# Side chains for the surface of a PAS domain protein

The surface this binder covers is formed by the target's N-terminal helix, neighbouring strands and loops, and a helix near its C terminus. The target is a PAS domain-containing protein from Methylobacteriaceae, possibly represented here by a single domain.

Target sequence: MTAFELIRALAHDATVGIVVTDPMVEPPGPTILYANAAFSRLVGRELNQIVGHNPRFMQGRETRRETLDAFHRALAAGERFHGYLTNYRADGTKYRAEIDCRPLRAADGRIENFVSFEREVLRRIGRPAGNAAGRYEPVSVSNDALIGTLRAIGVFEHA

The starting design, a 64-residue minibinder: MEAEELLKEIGDEEMLEAFKRIYKKIESEDSKEIFAFLVYISLMQSPEAAAKVLEKVDKIFEER

Predicted starting complex, target first:
């Protein structure tokens, strides 16, 4: 059983956006093969407008090229990308996305897919004295147990 | 493993057994981590949601 099969079976009702692509990091790829309900709500598109498309549809004027280049370099190297992007919903409104994207490997080590965990965040007002949750907080997450689980498997955790 | 620990705390022996059985069958560490995460998320919603998740995965494995 592949990680993609598990995601297809299980991710629909998760409260974080989950997207799976093919492994084609170079243009014209990648192509979205699966997205869950939380991702559909995040980007403001129906699933038939998401699946089969390249995720660049979320980019816009304020999406930073430097961050996109770092994202591409990580995926081309078969490595995790964890970072923040300004993305755009279908209606053109922007939001700050936290993205944790990782390769999914077959038993022989080949990358079969990339999975991306995505959520909207707000920039924190003021700067904590270097001790805690960083500059951003999730818009929709209030469940301490969910936060604990994400940390236990390293999703949205800095390396 | 947080999903396993939560299942033990709930005391649902059938779901705990199903979780362990499926976890053991999964070959890759990436897939094990994804499975455990999705079970835990479902448990936080309700025991019924987690049972549906485990049933779906069992069905996939039953396909010969």
């Amino acid at each position: 059983m592949t990680a993609f099969e598990l995601i297809r079976a299980l991710a629909h009702d998760a409260t974080v956006g989950i997207v799976v692509t093919d492994p084609m990091v170079e243009p014209p790829g990648p192509t979205i093969l699966y997205a869950n309900a939380a991702f559909s709500r995040l980007v403001g598109r129906e699933l038939n407008q998401i699946v089969g498309h390249n995720p660049r549809f979320m980019q816009g004027r304020e999406t930073r090229r430097e961050t996109l280049d770092a994202f591409h370099r990580a995926l081309a190297a078969g490595e995790r990308f964890h970072g923040y992007l300004t993305n755009y919903r279908a209606d053109g409104t922007k939001y700050r996305a936290e993205i944790d994207c990782r390769p999914l490997r077959a038993a022989d080590g080949r990358i079969e897919n990339f999975v991306s965990f995505e959520r909207e965040v707000l920039r924190r007002i003021g700067r904590p004295a270097g001790n805690a949750a960083g500059r951003y907080e999730p818009v929709s997450v209030s469940n301490d147990a969910l936060i604990g689980t994400l940390r236990a498997i390293g999703v949205f955790e800095h390396a | 493993m947080e999903a396993e620990e939560l299942l033990k705390e709930i005391g649902d022996e059938e779901m705990l057994e199903a979780f362990k059985r499926i976890y053991k069958k999964i070959e890759s560490e990436d897939s094990k981590e994804i499975f455990a995460f999705l079970v835990y998320i479902s448990l936080m919603q309700s025991p019924e949601a987690a049972a549906k998740v485990l049933e779906k995965v069992d069905k996939i494995f039953e396909e010969r």

Nothing here is measured: the structures are predicted, and each verdict rests on a computed assessment of the interface. Every variant is made from, and compared with, the best design so far, called the working design. Substitutions always refer to the binder.

## Along the target's N-terminal helix

Binder Ser31, in helix 3, lies against target Ala3 and hydrogen-bonds to its backbone. What does the longer polar side chain of p.Ser31Gln do?

The variant is a poorer predicted binder. The model cannot place it reliably, so its contacts are unknown, but glutamine may be too long for a position so near the target's backbone.

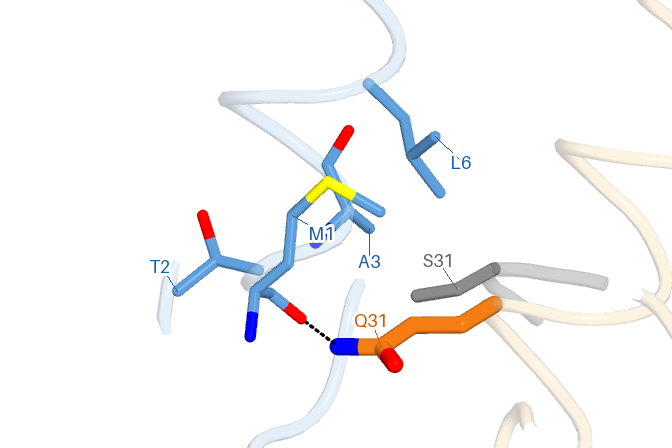
The site of p.Ser31Gln beside target Met1, Thr2, Ala3 and Leu6, with the old side chain gray, the new one orange and target residues blue. Only one of the repeated predictions is pictured each time, with dashes for its possible hydrogen bonds; the text goes by what most predictions agree on, which may be fewer bonds.

Further along helix 3, binder Leu38 rests on target Leu10 and Ala11. What follows when p.Leu38Gly removes its side chain?

The modelled interaction gets weaker, and the binding arrangement becomes uncertain. Glycine offers no nonpolar cover for these target residues and tends to destabilize helices, either of which could explain the loss.

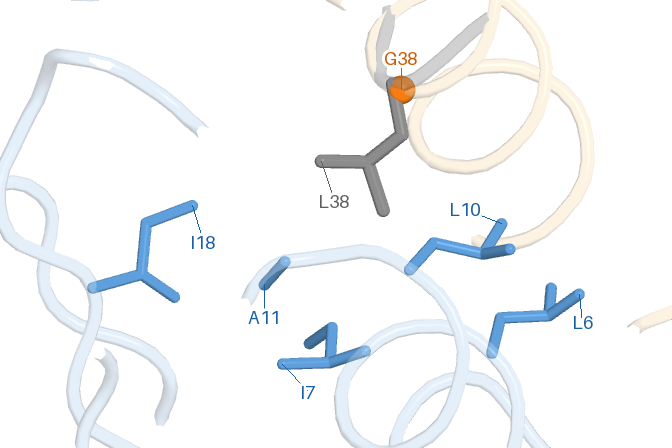
The p.Leu38Gly variant laid onto the earlier pose, with target Ile7, Leu10 and Ala11.

Binder Val57, in helix 4, touches target Met1, Leu6 and Leu10. How does p.Val57Lys fare among them?

It is less likely to bind, by the model, which finds no dependable complex. A long, charged side chain probably fits badly into this close, greasy space.

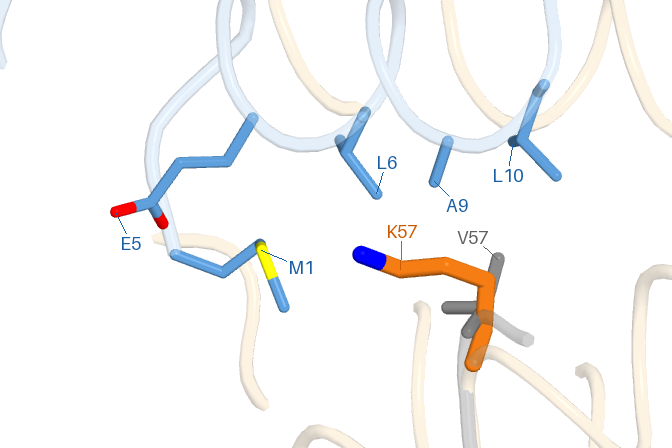
The site of p.Val57Lys, with target Met1, Leu6 and Leu10.

## The strands and the edges of the site

Binder Asp30 touches target Leu104, Ile34 touches Ile7, and Leu38 covers Leu10 and Ala11. What is the joint effect of p.Asp30Arg, p.Ile34Gln and p.Leu38Asn?

This variant is expected to be a weaker binder, and its placement is unresolved. Setting polar amides against nonpolar target residues is a plausible cost, though it cannot be separated from the charge reversal at position 30.

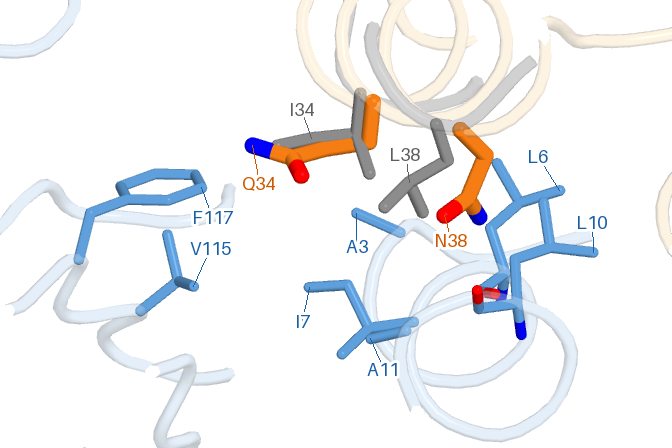
Substitutions p.Leu38Asn and p.Ile34Gln laid onto the earlier pose, with target Ile7, Leu10, Ala11 and Phe117.

Binder Glu2 in helix 1 meets target Ala152, while Ile34 meets Ile7 and Ile60 meets Met1. How do p.Glu2Lys, p.Ile34Ala and p.Ile60Val perform together?

The variant is predicted to bind more weakly, with no trustworthy geometry to inspect. Shortening the isoleucines may leave gaps against the target's helix, but the new lysine could also contribute.

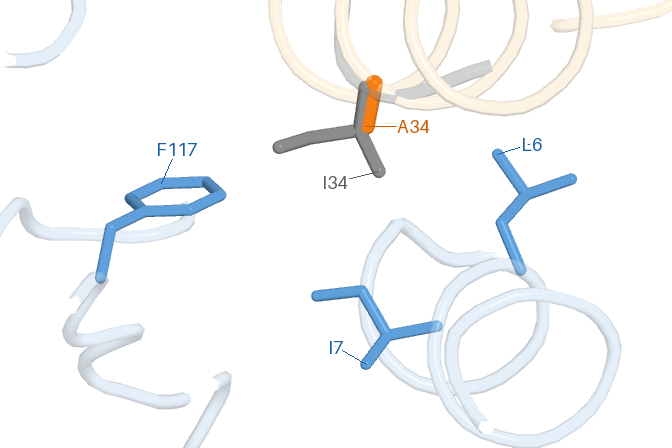
Substitution p.Ile34Ala laid onto the earlier pose, with target Leu6, Ile7 and Phe117.

## Helix 4 and the middle of helix 3

What if binder Val57, beside target Met1, Leu6 and Leu10, becomes aromatic through p.Val57Trp?

The result is a poorer predicted binder that the model cannot seat convincingly. Since tryptophan is largely nonpolar, size looks like a problem it shares with lysine here.

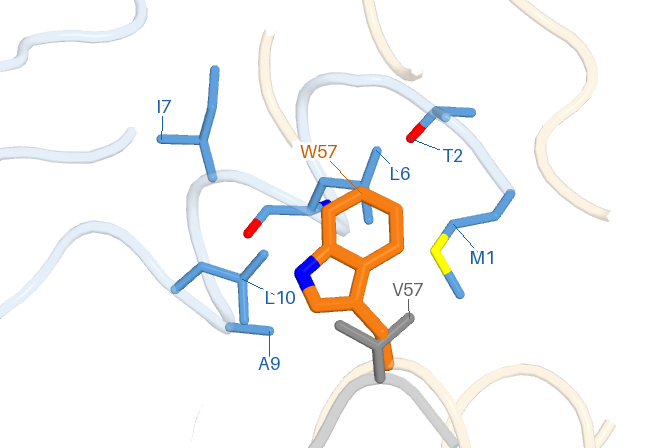
The p.Val57Trp variant laid onto the earlier pose, with target Met1, Leu6 and Leu10.

Binder Glu33 has no steady partner, Ile41 touches target Ala14 and Leu146, and Phe61 touches Met1. What comes of p.Glu33Ser, p.Ile41Tyr and p.Phe61Trp?

The modelled interaction gets weaker and no reliable arrangement emerges. The larger rings might crowd the interface, but no single substitution can be blamed.

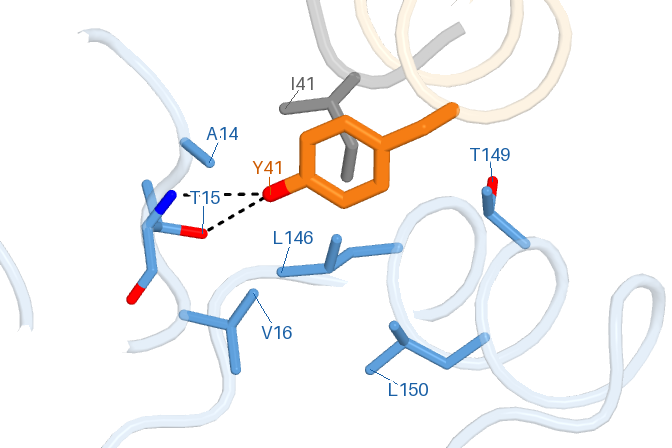
The site of p.Ile41Tyr, with target Ala14, Val16, Leu146 and Leu150.

With p.Ser31Met, a flexible nonpolar chain replaces the binder serine that hydrogen-bonds to target Ala3. How does it compare?

This variant is less likely to bind, by the model, and its position is in doubt. Methionine and glutamine differ in polarity but are similarly long, suggesting limited room.

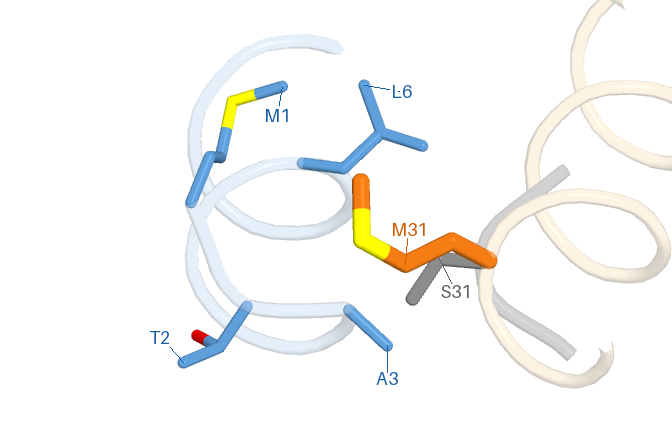
The site of p.Ser31Met, with target Met1, Thr2, Ala3 and Leu6.

## Between the strands and the C-terminal helix

Binder Phe37 sits against target Phe117, Leu150 and Ile153. What happens when p.Phe37Ile exchanges its ring for a branched chain?

The variant is a far better predicted binder and becomes the working design. Ile37 touches target Phe117 and Val155. Elsewhere, binder Glu33 gains a salt bridge with target Arg102, Ile41 reaches Val16, and Gln45 hydrogen-bonds to the Thr15 backbone. Binder Met44 leaves target Ala145, and Val57 leaves Met1. With new contacts on both sides of position 37, the smaller side chain probably lets helix 3 settle more comfortably along its length.

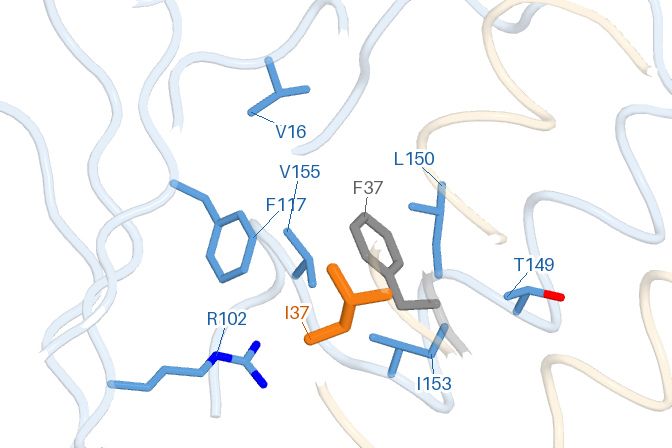
The site of p.Phe37Ile, with target Arg102, Phe117, Leu150, Ile153 and Val155.

## Around the target's N terminus

Binder Ser31 now hydrogen-bonds to the backbone of target Met1 and Ala3. How does p.Ser31Met behave in this setting?

It is predicted to bind more weakly. Met31 touches target Met1, Thr2, Ala3 and Leu6, but the binder shifts and its Ile34 loses Ala3. The added bulk seems to be accommodated by displacing the binder.

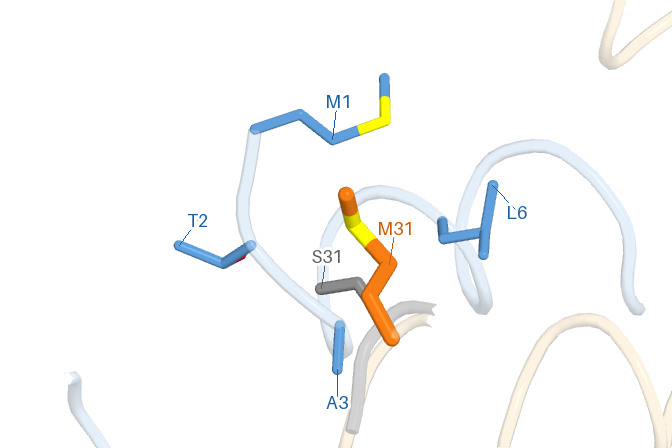
Substitution p.Ser31Met in the Ile37 design, with target Met1, Thr2, Ala3 and Leu6.

Binder Met44 touches target Leu146, while Ile60 and Phe61 both meet Met1. What do p.Met44Val, p.Ile60Tyr and p.Phe61Val produce?

They give a poorer predicted binder. Val44 touches target Leu146 and Thr149, Tyr60 keeps Met1 and hydrogen-bonds to Glu5, and binder Ile41 gains Leu150. Val61, however, only grazes Met1. Losing that ring may outweigh the gains, although this variant does not isolate it.

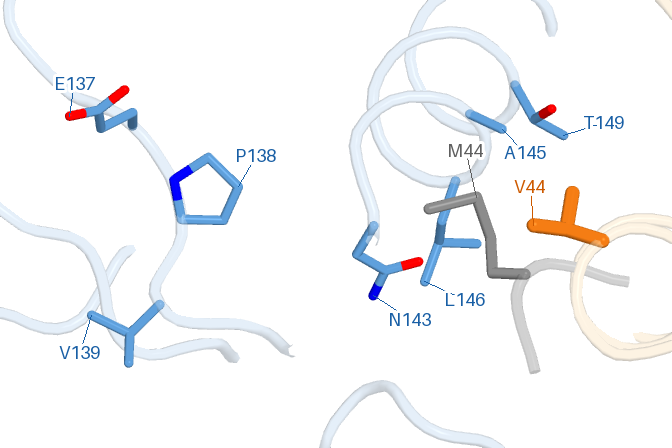
The site of p.Met44Val, with target Ala145, Leu146 and Thr149.

In the working design, binder Val57 touches just target Leu10. What does trimming it with p.Val57Ala do?

The modelled interaction gets stronger, and the substitution is carried forward. Ala57 retains Leu10 and binder Phe61 gains target Leu6, although binder Arg64 loses its salt bridge with target Glu5. Alanine favors helices and may let helix 4 lie closer, consistent with the results for lysine and tryptophan.

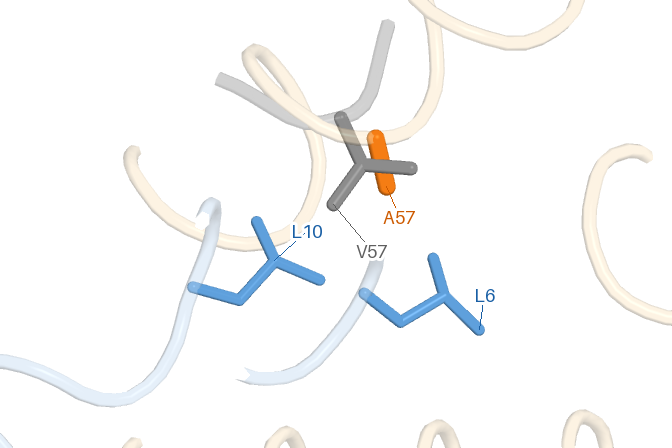
The site of p.Val57Ala, with target Leu6 and Leu10.

## Where the N-terminal helix meets the strands

Binder Ile34 nestles among target Ala3, Ile7 and Leu104. What is the effect of its isomer, in p.Ile34Leu?

This variant is expected to be a much weaker binder. Leu34 keeps those partners and adds target Phe117, while binder Asp30 loses Leu104 and Lys56 loses Leu10. The contacts hardly explain so large a drop. Moving the branch outward along the side chain may disturb how the binder sits.

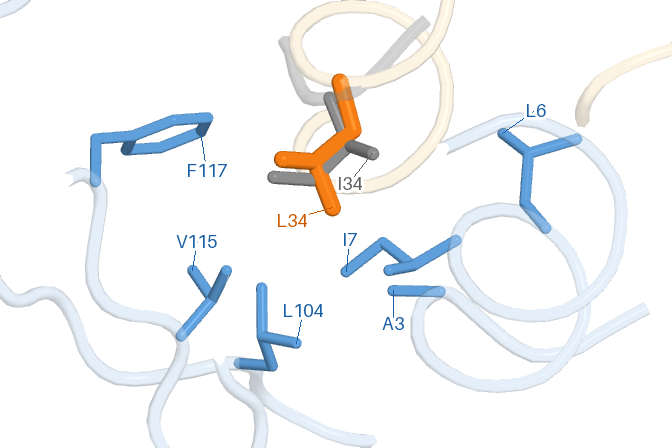
The site of p.Ile34Leu, with target Ala3, Ile7, Leu104 and Phe117.

What happens when p.Ser31Trp puts an indole ring in place of the binder serine bonded to target Ala3's backbone?

The variant is far less likely to bind, by the model. Trp31 touches target Ala3, Phe4, Ile7, Leu104 and Asn113, and hydrogen-bonds to Glu112 and the Arg105 backbone. Binder Ser28 and Asp30 also gain contacts around Arg105. Further along the helix, however, binder Ile41, Met44 and Gln45 lose their packing against target Val16, Leu146 and Thr15, respectively. The ring appears to lever that end away, so rich local contacts come at a distant cost.

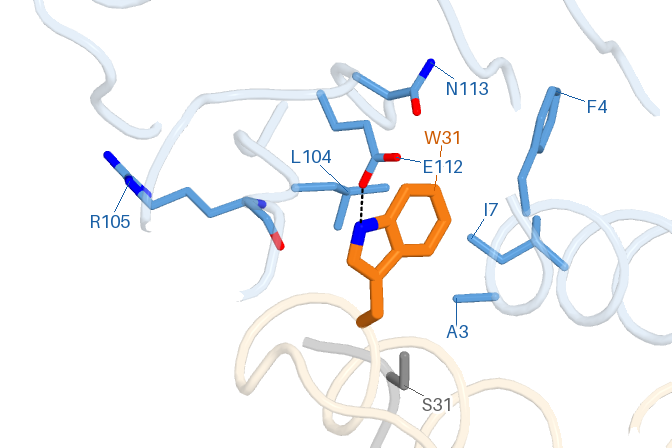
The site of p.Ser31Trp, with target Ala3, Phe4, Leu104, Arg105 and Glu112.

## The rim and the length of helix 3

Binder Ile60 touches target Met1. What does the unbranched chain of p.Ile60Met change?

The variant is predicted to bind about as tightly, so the working design keeps isoleucine. Met60 spreads across target Met1, Leu6, Ala9 and Leu10. The cost of ordering a flexible chain may offset that wider coverage.

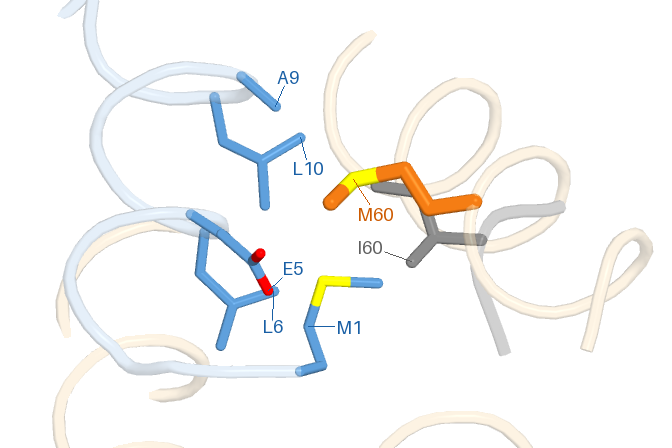
The site of p.Ile60Met, with target Met1, Leu6, Ala9 and Leu10.

Binder Ser31 bonds to target Ala3's backbone, and Tyr40 lies over Thr149 and Ile153. Binder Gln45 touches target Ala14 and Thr15 and hydrogen-bonds to the backbone of Asp13 and Thr15. How do p.Ser31Glu, p.Tyr40Trp and p.Gln45Leu fare?

Together they make a poorer predicted binder. Glu31 touches target Met1, Thr2 and Ala3, Trp40 keeps only Ile153, and Leu45 keeps only Thr15. Binder Met44 also loses target Leu146. The vanished hydrogen bonds and the longer residue at 31 are plausible causes, with their shares unknown.

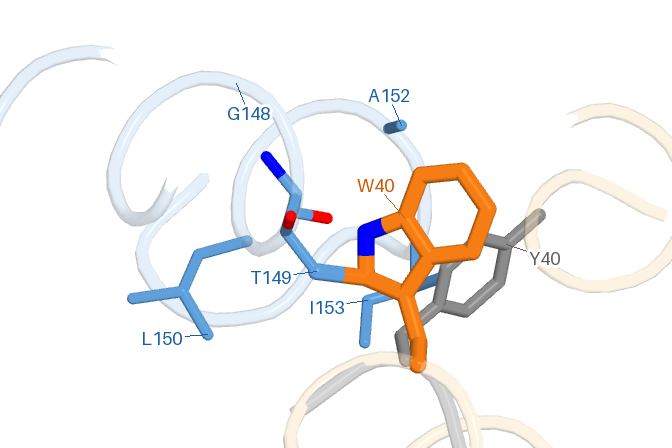
The site of p.Tyr40Trp, with target Thr149, Leu150 and Ile153.

Binder Ser31 bonds to target Ala3, Ala36 just brushes Ile153, and Met44 touches Leu146 and Thr149. What results from p.Ser31Ala, p.Ala36Asp and p.Met44Gln?

The variant is expected to be a stronger binder and becomes the working design. Ala31 rests on target Ala3 without the hydrogen bond, Asp36 has no steady partner, and Gln44 keeps Thr149. The contacts do not explain the gain or assign it to one substitution. They do suggest that smallness matters more at position 31 than the hydroxyl.

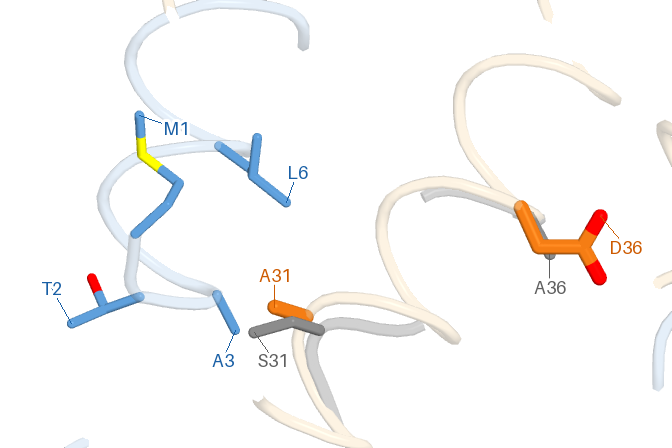
Substitutions p.Ser31Ala and p.Ala36Asp, with target Met1, Thr2, Ala3 and Leu6.

## The whole interface

The best design overall carries p.Ser31Ala, p.Ala36Asp, p.Phe37Ile, p.Met44Gln and p.Val57Ala. It is a far better predicted binder than the starting design, and the model is confident of its interface.

Final sequence: MEAEELLKEIGDEEMLEAFKRIYKKIESEDAKEIFDILVYISLQQSPEAAAKVLEKADKIFEER

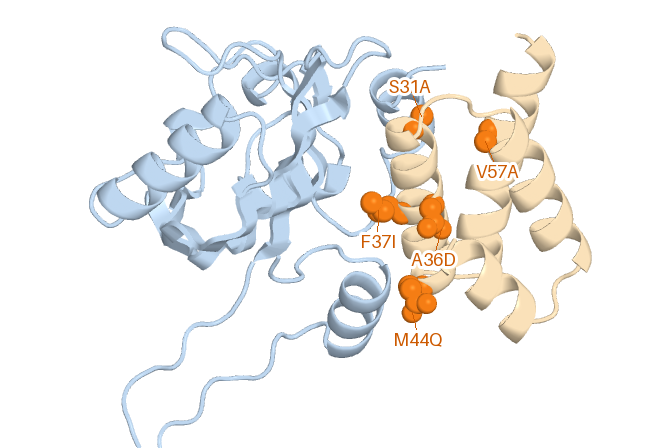
The final complex, with the target pale blue, the binder pale orange and the side chains that differ from the start as orange spheres.

The predictions favor a moderately sized, nonpolar ridge along binder helix 3. Ile34 meets target Ile7 and Leu104, Ile37 meets Phe117, Ile153 and Val155, Leu38 meets Leu10 and Ala11, and Ile41 meets Ala14, Val16 and Leu150. Shape matters: isoleucine is strongly preferred over leucine at 34 and over phenylalanine at 37.

They also favor small residues at binder position 31, facing target Ala3, and at 57, facing Leu10. Binder Ile60 and Phe61 cover target Met1, with methionine an equal alternative at 60. Around the ridge, binder Glu33 pairs with target Arg102, Gln45 bonds to the Asp13 and Thr15 backbone, and Tyr40 covers Thr149 and Ile153, though none of these is tested alone.

By these predictions, a design should avoid long or bulky residues at 31 and 57, glycine at 38 and, less certainly, polar residues within the ridge. Extra contacts from one side chain appear worth little if they unseat the rest of the helix.